Researcher: The target is a DUF4926 domain-containing protein from Bacteroidota. Its site spans strands, short helices and loops, mixing hydrophobic side chains with polar and acidic ones.

Target sequence: MITSIDFQNLTEDLKSYVLLNNGQHVAERGYGIYSIQLYAVYGFFVEVYYLPGSDEIDQIVAVNSSEVLELYLDSIDITDAYI

The starting design is a two-helix minibinder of 63 residues: MKLSEEENRRKAKEIMRDLLEGYMEVLEEVPRKPLPPEVLWEKLEKLTKAKDEAIRELKKEAK

Here is the predicted structure of the unmutated complex.
Amino acid sequence: MITSIDFQNLTEDLKSYVLLNNGQHVAERGYGIYSIQLYAVYGFFVEVYYLPGSDEIDQIVAVNSSEVLELYLDSIDITDAYI
Amino acid sequence: MKLSEEENRRKAKEIMRDLLEGYMEVLEEVPRKPLPPEVLWEKLEKLTKAKDEAIRELKKEAK
Repeated sequence: MITSIDFQNLTEDLKSYVLLNNGQHVAERGYGIYSIQLYAVYGFFVEVYYLPGSDEIDQIVAVNSSEVLELYLDSIDITDAYI
Repeated sequence: MKLSEEENRRKAKEIMRDLLEGYMEVLEEVPRKPLPPEVLWEKLEKLTKAKDEAIRELKKEAK
């Protein structure tokens, strides 16, 4: 088990490896041109920033504030239910 | 009975809040009670499945 601080100090390749083996996808949100994917890992959350039109990761950042989680409250798209 | 768009969005937001709070409760236990990875994953997967089911039901009521 590692802390969010330990995770944040990993190389990007090691962060990706940890997420692949230990991460549980939770939600997603948009931020400007990025698609941000939220994962649960060990005892903390991690955000993965994806570049537009690409499977390339821009950055992987451990979440250290519950305020970030508030951004995901409107993430569920229900607009197709209104037709 | 169909729900208004505003009420459906409020319910979706509440479902998401419940998911995130459930995840936080499970993850807060990890430092104090280290769990096998498969047990932790199962707990989190149950929360995700419950959210998915709740959203499916919400979308049915909206139509």

Modeller: All the structures and outcomes here are computed, and none has been checked by experiment. Each trial alters the running best, and its swaps carry forward only if predicted binding improves.

Researcher: The binder's Glu5 rests against target Tyr82, while its Lys63 grazes target Ala81. Would the E5D/K63L variant be expected to bind less well than the start?

Modeller: No, about as well, so the start stays. Neither new residue holds a steady contact, which suggests that the old ones contribute little.

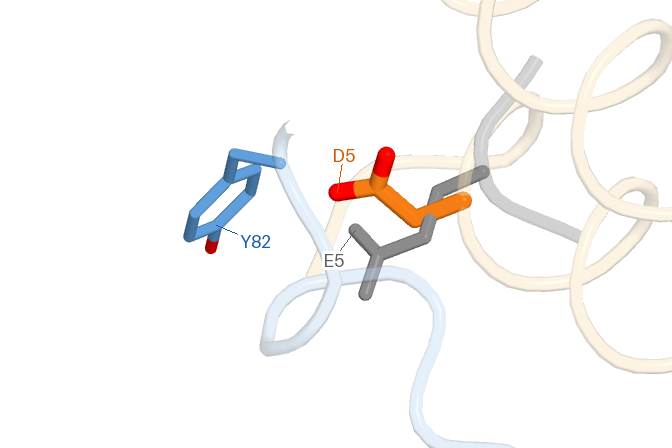
E5D beside target Tyr82, with the old side chain gray, the new one orange and the target blue. In every panel, a dashed line is a polar contact in that particular model; the text goes by what most predictions agree on, which may be fewer bonds.

Researcher: In the first helix, Lys13 lies against target Leu73 and forms a salt bridge with Asp74. Does K13L weaken predicted binding?

Modeller: Yes, it does. The variant cannot be placed reliably. Leucine has no charge to pair with the aspartate, a likely reason for the loss.

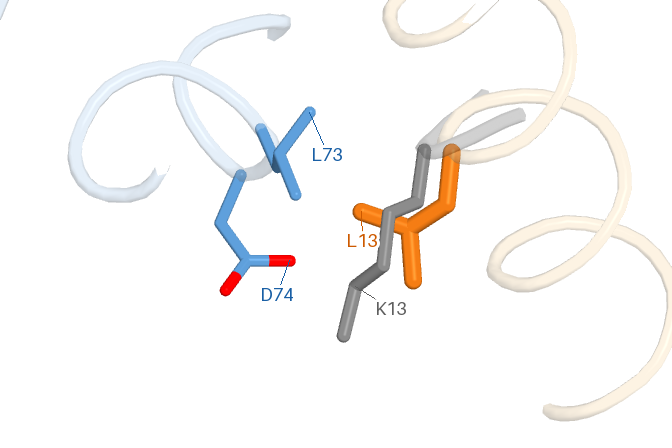
K13L laid onto the earlier pose, near target Leu73 and Asp74.

Researcher: K13R/K63Q changes that same lysine and the terminal one near target Ala81. Is this variant predicted to be a poorer binder?

Modeller: No, a better one, and it becomes the running best. Arg13 keeps the salt bridge and lies against both target Leu73 and Asp74, while Gln63 only brushes Ala81. Elsewhere, binder Asn8, Ala12 and Leu20 gain contacts. Arginine's broad, charged end plausibly helps, though the swaps are not tested separately.

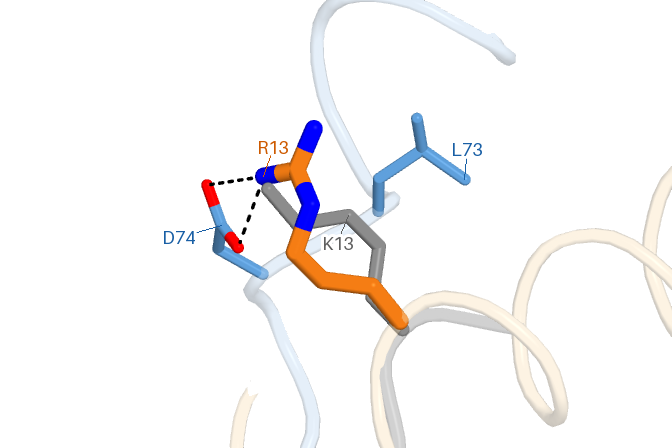
K13R with target Leu73 and Asp74.

Researcher: In the second helix, Lys59 touches target Ile78 and Ala81 and pairs with Asp80. Would K59E be expected to bind less well than the running best?

Modeller: Yes, less well. Of those partners, Glu59 keeps only Ile78. Reversing the charge probably turns attraction to Asp80 into repulsion.

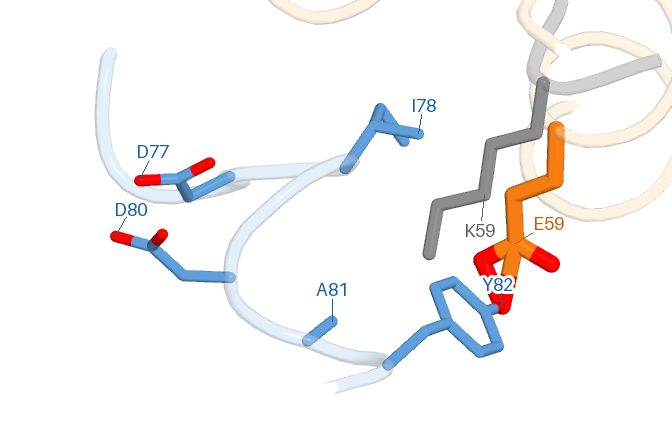
K59E near target Ile78, Asp80 and Ala81.

Researcher: The binder's Leu20 nestles among target Val68, Leu69 and Tyr72. Does L20Y weaken modelled binding?

Modeller: Yes, severely, and no dependable pose emerges. Tyrosine's rigid ring and hydroxyl probably fit badly in a hydrophobic space that accommodates leucine.

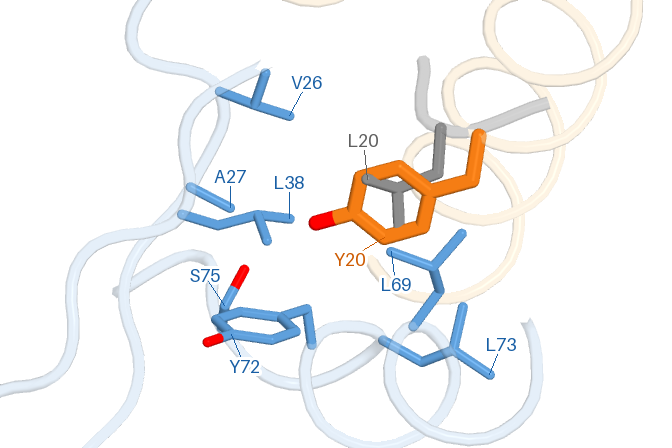
L20Y among target Val26, Leu38, Leu69 and Tyr72.

Researcher: R13V replaces the arginine that touches target Leu73 and pairs with Asp74. Is the variant a poorer binder in the predictions?

Modeller: Yes, far poorer, with its placement uncertain. Like leucine earlier, valine offers only hydrocarbon, so this position seems to need reach and a positive charge.

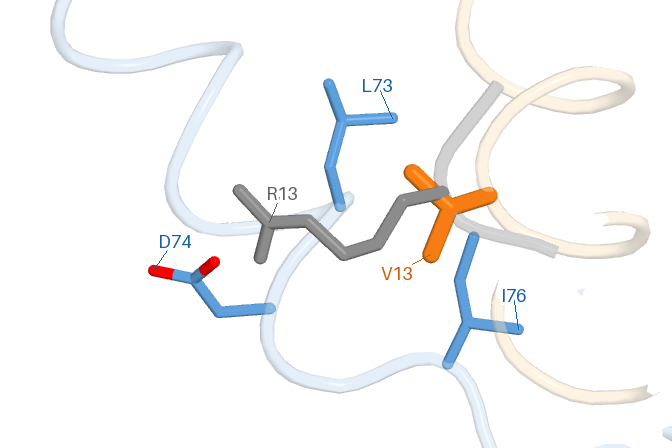
R13V with target Leu73, Asp74 and Ile76.

Researcher: Binder Leu44 meets target Gln24, and binder Lys51 meets target Ile76. Would L44I/K51Y be predicted to bind less well?

Modeller: Yes, much less well. There is no trustworthy pose to explain it. Either isoleucine's branching near the backbone or tyrosine's bulk could disturb the fit.

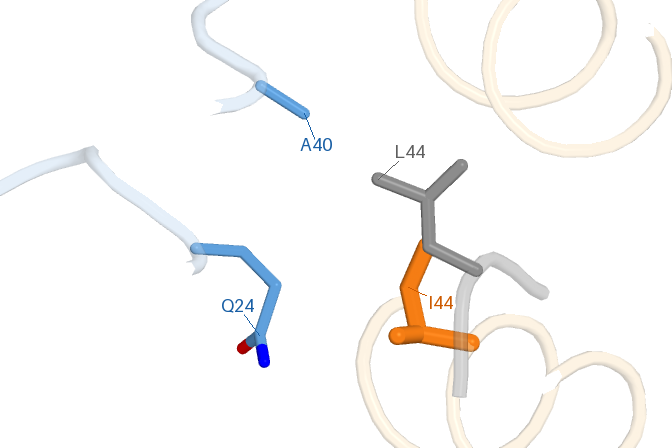
L44I with target Gln24 and Ala40.

Researcher: Binder Tyr23 covers target Gln24, Val26, Ala40 and Phe45, while binder Leu27 meets target Ala40, Gly43, Phe44 and Phe45. Does Y23W/L27P weaken computed binding?

Modeller: Yes, greatly, leaving the bound arrangement unresolved. Proline lacks the backbone hydrogen that a helix uses for bonding, and tryptophan may crowd the target's strands. Either could be responsible.

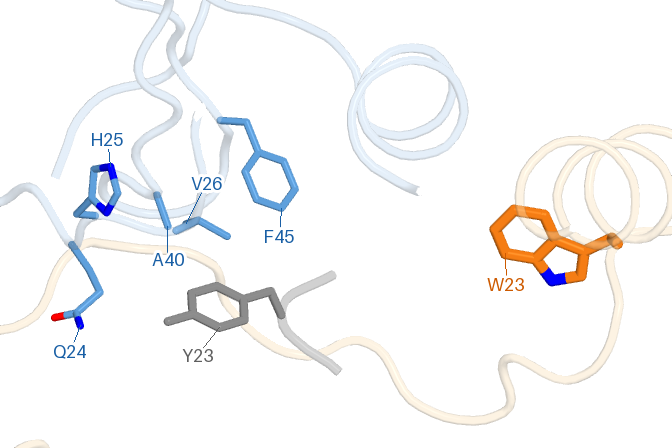
Y23W laid onto the earlier pose, near target Gln24, Val26, Ala40 and Phe45.

Researcher: The binder's Asn8 touches target Tyr82 and hydrogen-bonds to it. Is N8V predicted to be a poorer binder?

Modeller: No, a better one, and the swap is kept. Val8 gives up the hydrogen bond but contacts both target Ile78 and Tyr82. A small nonpolar side chain appears to suit that pair better than an amide, which must shed water to bind.

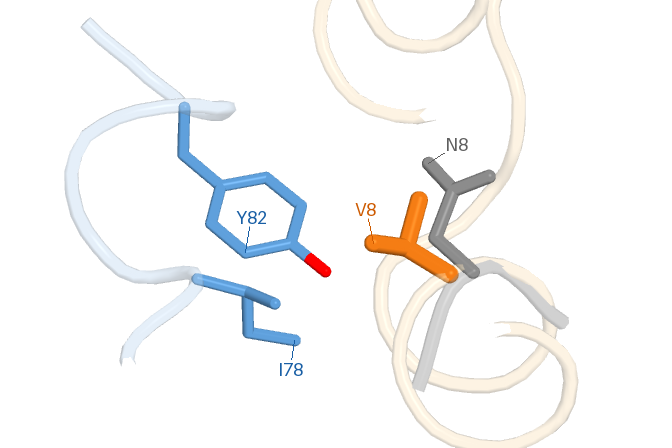
N8V with target Ile78 and Tyr82.

Researcher: L20V/L44A shortens two leucines, the first against target Val68, Leu69 and Tyr72, the second against Gln24. Would it be expected to bind less well?

Modeller: Yes, far less well. Ala44 still reaches target Gln24, but Val20 retains only Leu69, and binder Met24 loses target Ser65 and Val68. An underfilled space around position 20 is a plausible cause, although both swaps may contribute.

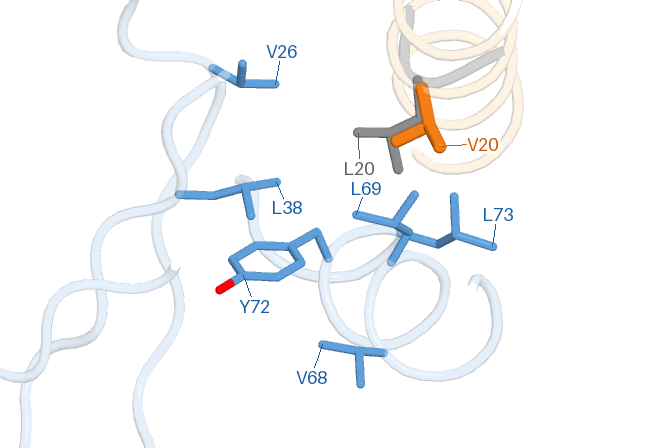
L20V near target Val68, Leu69 and Tyr72.

Researcher: L20R/L44E replaces the same leucines, facing that hydrophobic patch and target Gln24. Does it weaken predicted binding?

Modeller: Yes, sharply, and no reliable complex results. Burying arginine's charge among nonpolar residues is probably costly, but the glutamate's share is unknown.

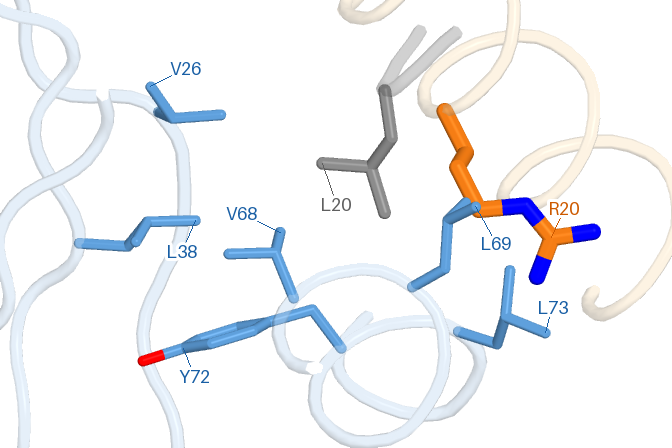
L20R laid onto the earlier pose, near target Val68, Leu69 and Tyr72.

Researcher: Binder Leu44 still touches target Gln24, and binder Ile55 touches target Ile76. Is L44G/I55V a poorer binder as modelled?

Modeller: No, a better one, so both swaps carry forward. Gly44 scarcely reaches Gln24, and Val55 keeps Ile76. Binder Ala12 and Ile15 now meet Ile76 too, and binder Trp41 hydrogen-bonds to the backbone of target Gly23. The smaller residues may let the helices settle differently, though binder Leu20 and Met24 lose some contacts.

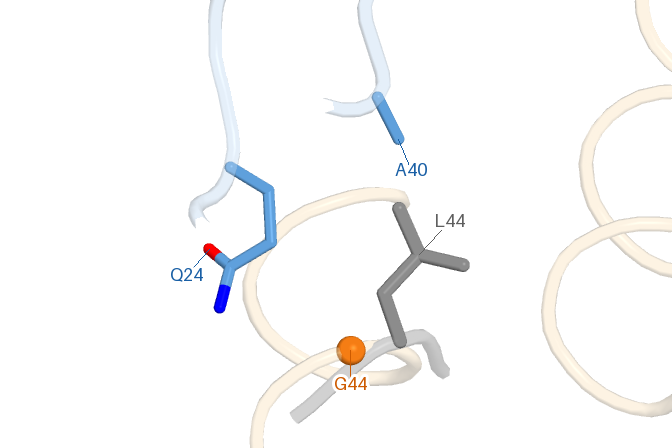
L44G with target Gln24 and Ala40.

Researcher: With binder Ile15 on target Ile76 and binder Arg17 on target Leu73, would I15V/R17M be expected to bind less well?

Modeller: Yes, by a wide margin. Valine may fall short of Ile76, and methionine removes a charge, but without a credible pose the cause stays open.

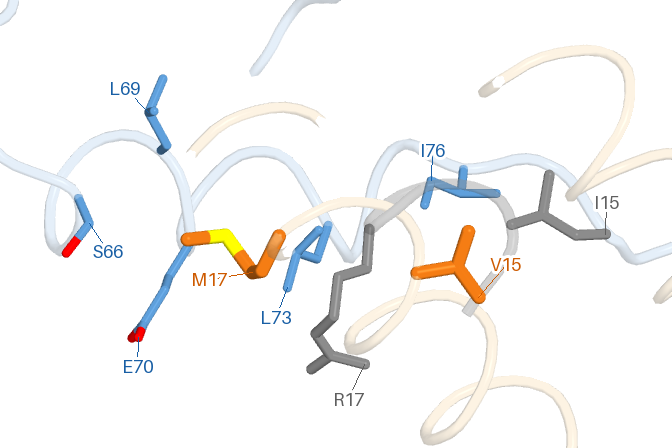
I15V/R17M near target Leu69, Glu70, Leu73 and Ile76.

Researcher: Binder Glu5 contacts target Tyr82, and binder Ala12 contacts target Ile76. Does E5F/A12Y weaken modelled binding?

Modeller: Yes, it does. Phe5 meets target Ile78, while Tyr12 touches target Leu73, Ser75 and Ile76 and hydrogen-bonds to the serine. However, binder Ile15 and Met16 lose Ile76, and binder Met24 loses target Leu69. The rings may make their own contacts at the expense of the helix's fit.

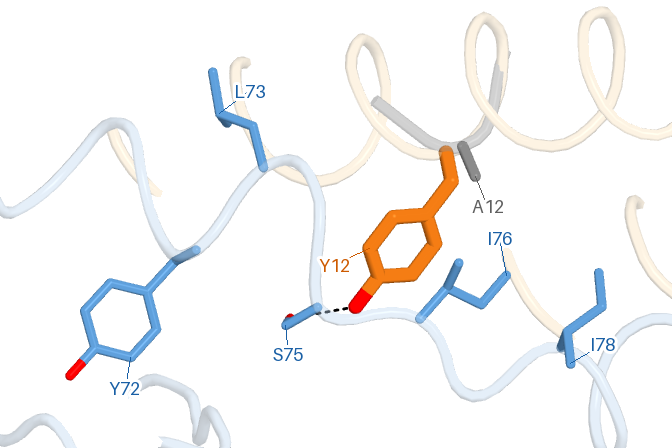
A12Y near target Leu73, Ser75 and Ile76.

Researcher: Binder Arg9 lies along target Ile78, and binder Arg13 engages target Leu73 and Asp74. Is R9V/R13D predicted to be a poorer binder?

Modeller: Yes, much poorer, with no settled placement. Asp13 would probably repel target Asp74, consistent with the other swaps there, though losing Arg9 may also matter.

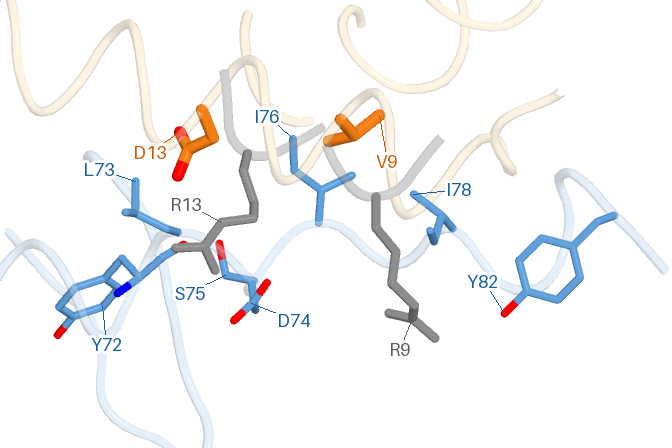
R9V/R13D laid onto the earlier pose, near target Leu73, Asp74 and Ile78.

Researcher: Binder Met16 sits against target Leu73 and Ile76, while binder Lys51 now has no lasting contact. Would M16I/K51Y be expected to bind less well?

Modeller: Yes, far less well, and its pose is uncertain. Branched isoleucine may not fit where flexible methionine does. Yet both variants containing K51Y fare badly, so the tyrosine is also suspect.

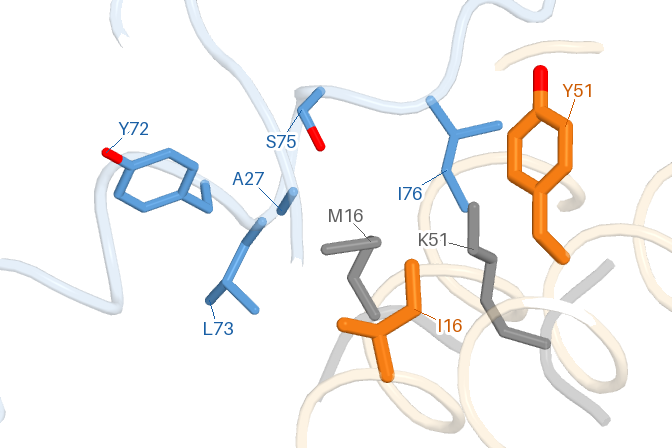
M16I/K51Y laid onto the earlier pose, near target Tyr72, Leu73 and Ile76.

Researcher: Pro34, in the loop between the binder's helices, makes no consistent contact with the target. Does P34G weaken predicted binding?

Modeller: No, it strengthens it greatly, giving a new running best. Gly34 also stays clear, but binder Met16, Leu20 and Met24 regain target Tyr72, Val68 and Ser65, respectively. A more flexible loop may let the first helix seat more closely.

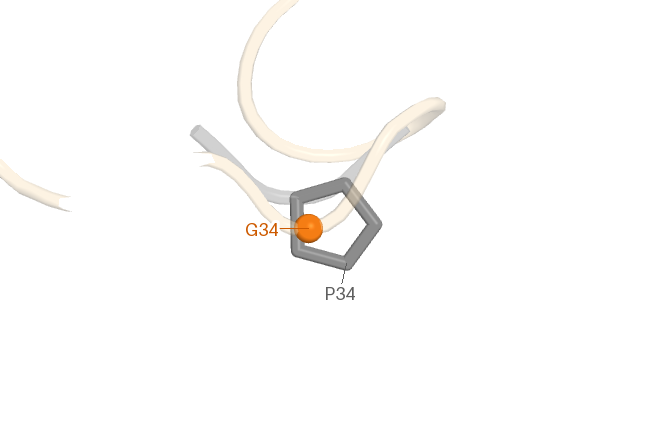
P34G, with no target residue close enough to be drawn.

Researcher: Binder Tyr23 spans target Gln24, Val26, Ala40 and Phe45, and binder Ala62 touches target Ala81. Is Y23V/A62I a poorer binder in the predictions?

Modeller: Yes, far poorer. Ile62 adds target Tyr82, but Val23 loses Gln24 and Ala40. Valine probably cannot cover the strands as the ring does, although this pair does not isolate that effect.

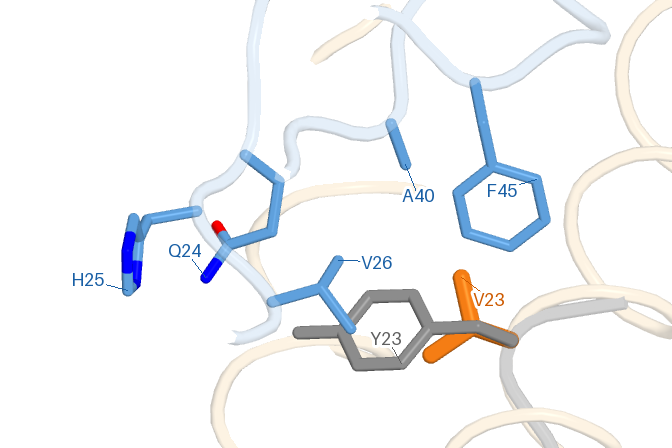
Y23V near target Gln24, Val26, Ala40 and Phe45.

Researcher: Binder Pro31 touches target Gly43. Binder Lys59 forms a salt bridge with target Asp80 and a hydrogen bond to the backbone of Asp77. Would P31E/K59F be expected to bind less well?

Modeller: No, better, and both swaps are kept. Glu31 still touches Gly43, while Phe59 trades the polar bonds for packing against target Ile78, Asp80 and Ala81. Binder Tyr23 also gains a hydrogen bond to target Gln24. The ring may repay the lost salt bridge, or removing proline may ease the end of the first helix.

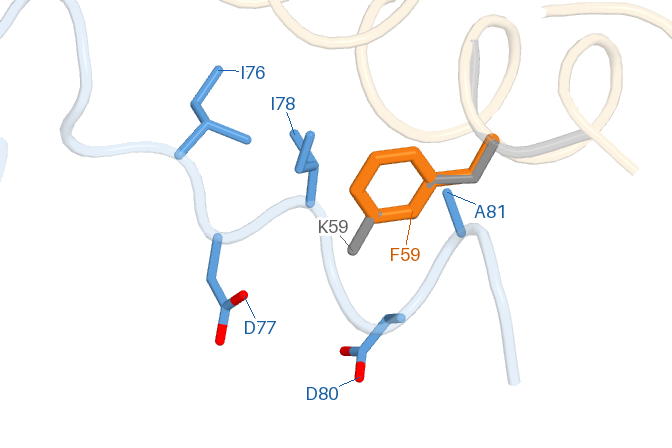
K59F near target Asp77, Ile78, Asp80 and Ala81.

Researcher: Which design is best overall?

Modeller: That last variant, which carries N8V/K13R/P31E/P34G/L44G/I55V/K59F/K63Q. It is predicted to bind far better than the start, with a confidently modelled interface.

Its sequence is: MKLSEEEVRRKAREIMRDLLEGYMEVLEEVERKGLPPEVLWEKGEKLTKAKDEAVRELFKEAQ

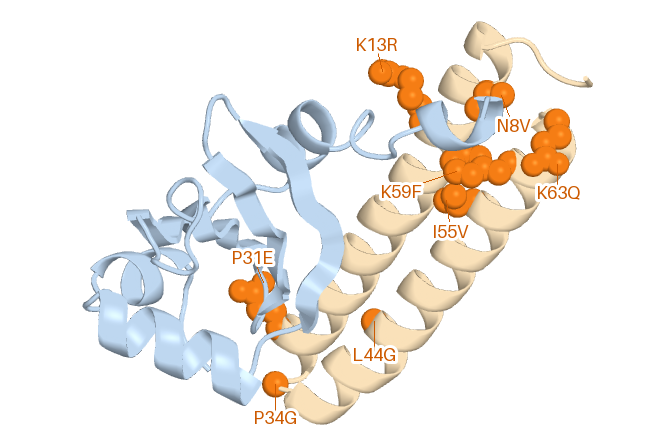
The final complex, with the target pale blue, the binder pale orange and side chains that differ from the start as orange spheres.

Researcher: What does this target want from a binder?

Modeller: The predictions favor a hydrophobic face along the first helix. Binder Met16, Leu20 and Met24 cover the target's stretch from Ser65 to Ile76, while binder Tyr23 and Leu27 cover the strands around target Phe45. Leucine at 20 does better than every larger, smaller or charged alternative tried. Tyrosine looks preferable at 23, though that evidence comes from paired swaps.

Beside this face, they favor a long, positive side chain at binder position 13 for target Asp74, and a small nonpolar one at 8 for target Ile78 and Tyr82. The best design also surrounds target Ile76 with its Ala12, Ile15 and Val55, and sets Phe59 against target Ile78 and Ala81. Glycine is favored at binder loop position 34, and position 44 can do without a side chain.

In the binder, they argue against nonpolar or acidic residues at 13, tyrosine at 20 and an acid at 59, facing target Asp80. Paired swaps also suggest avoiding proline at 27 and bulky rings at 12 or 51.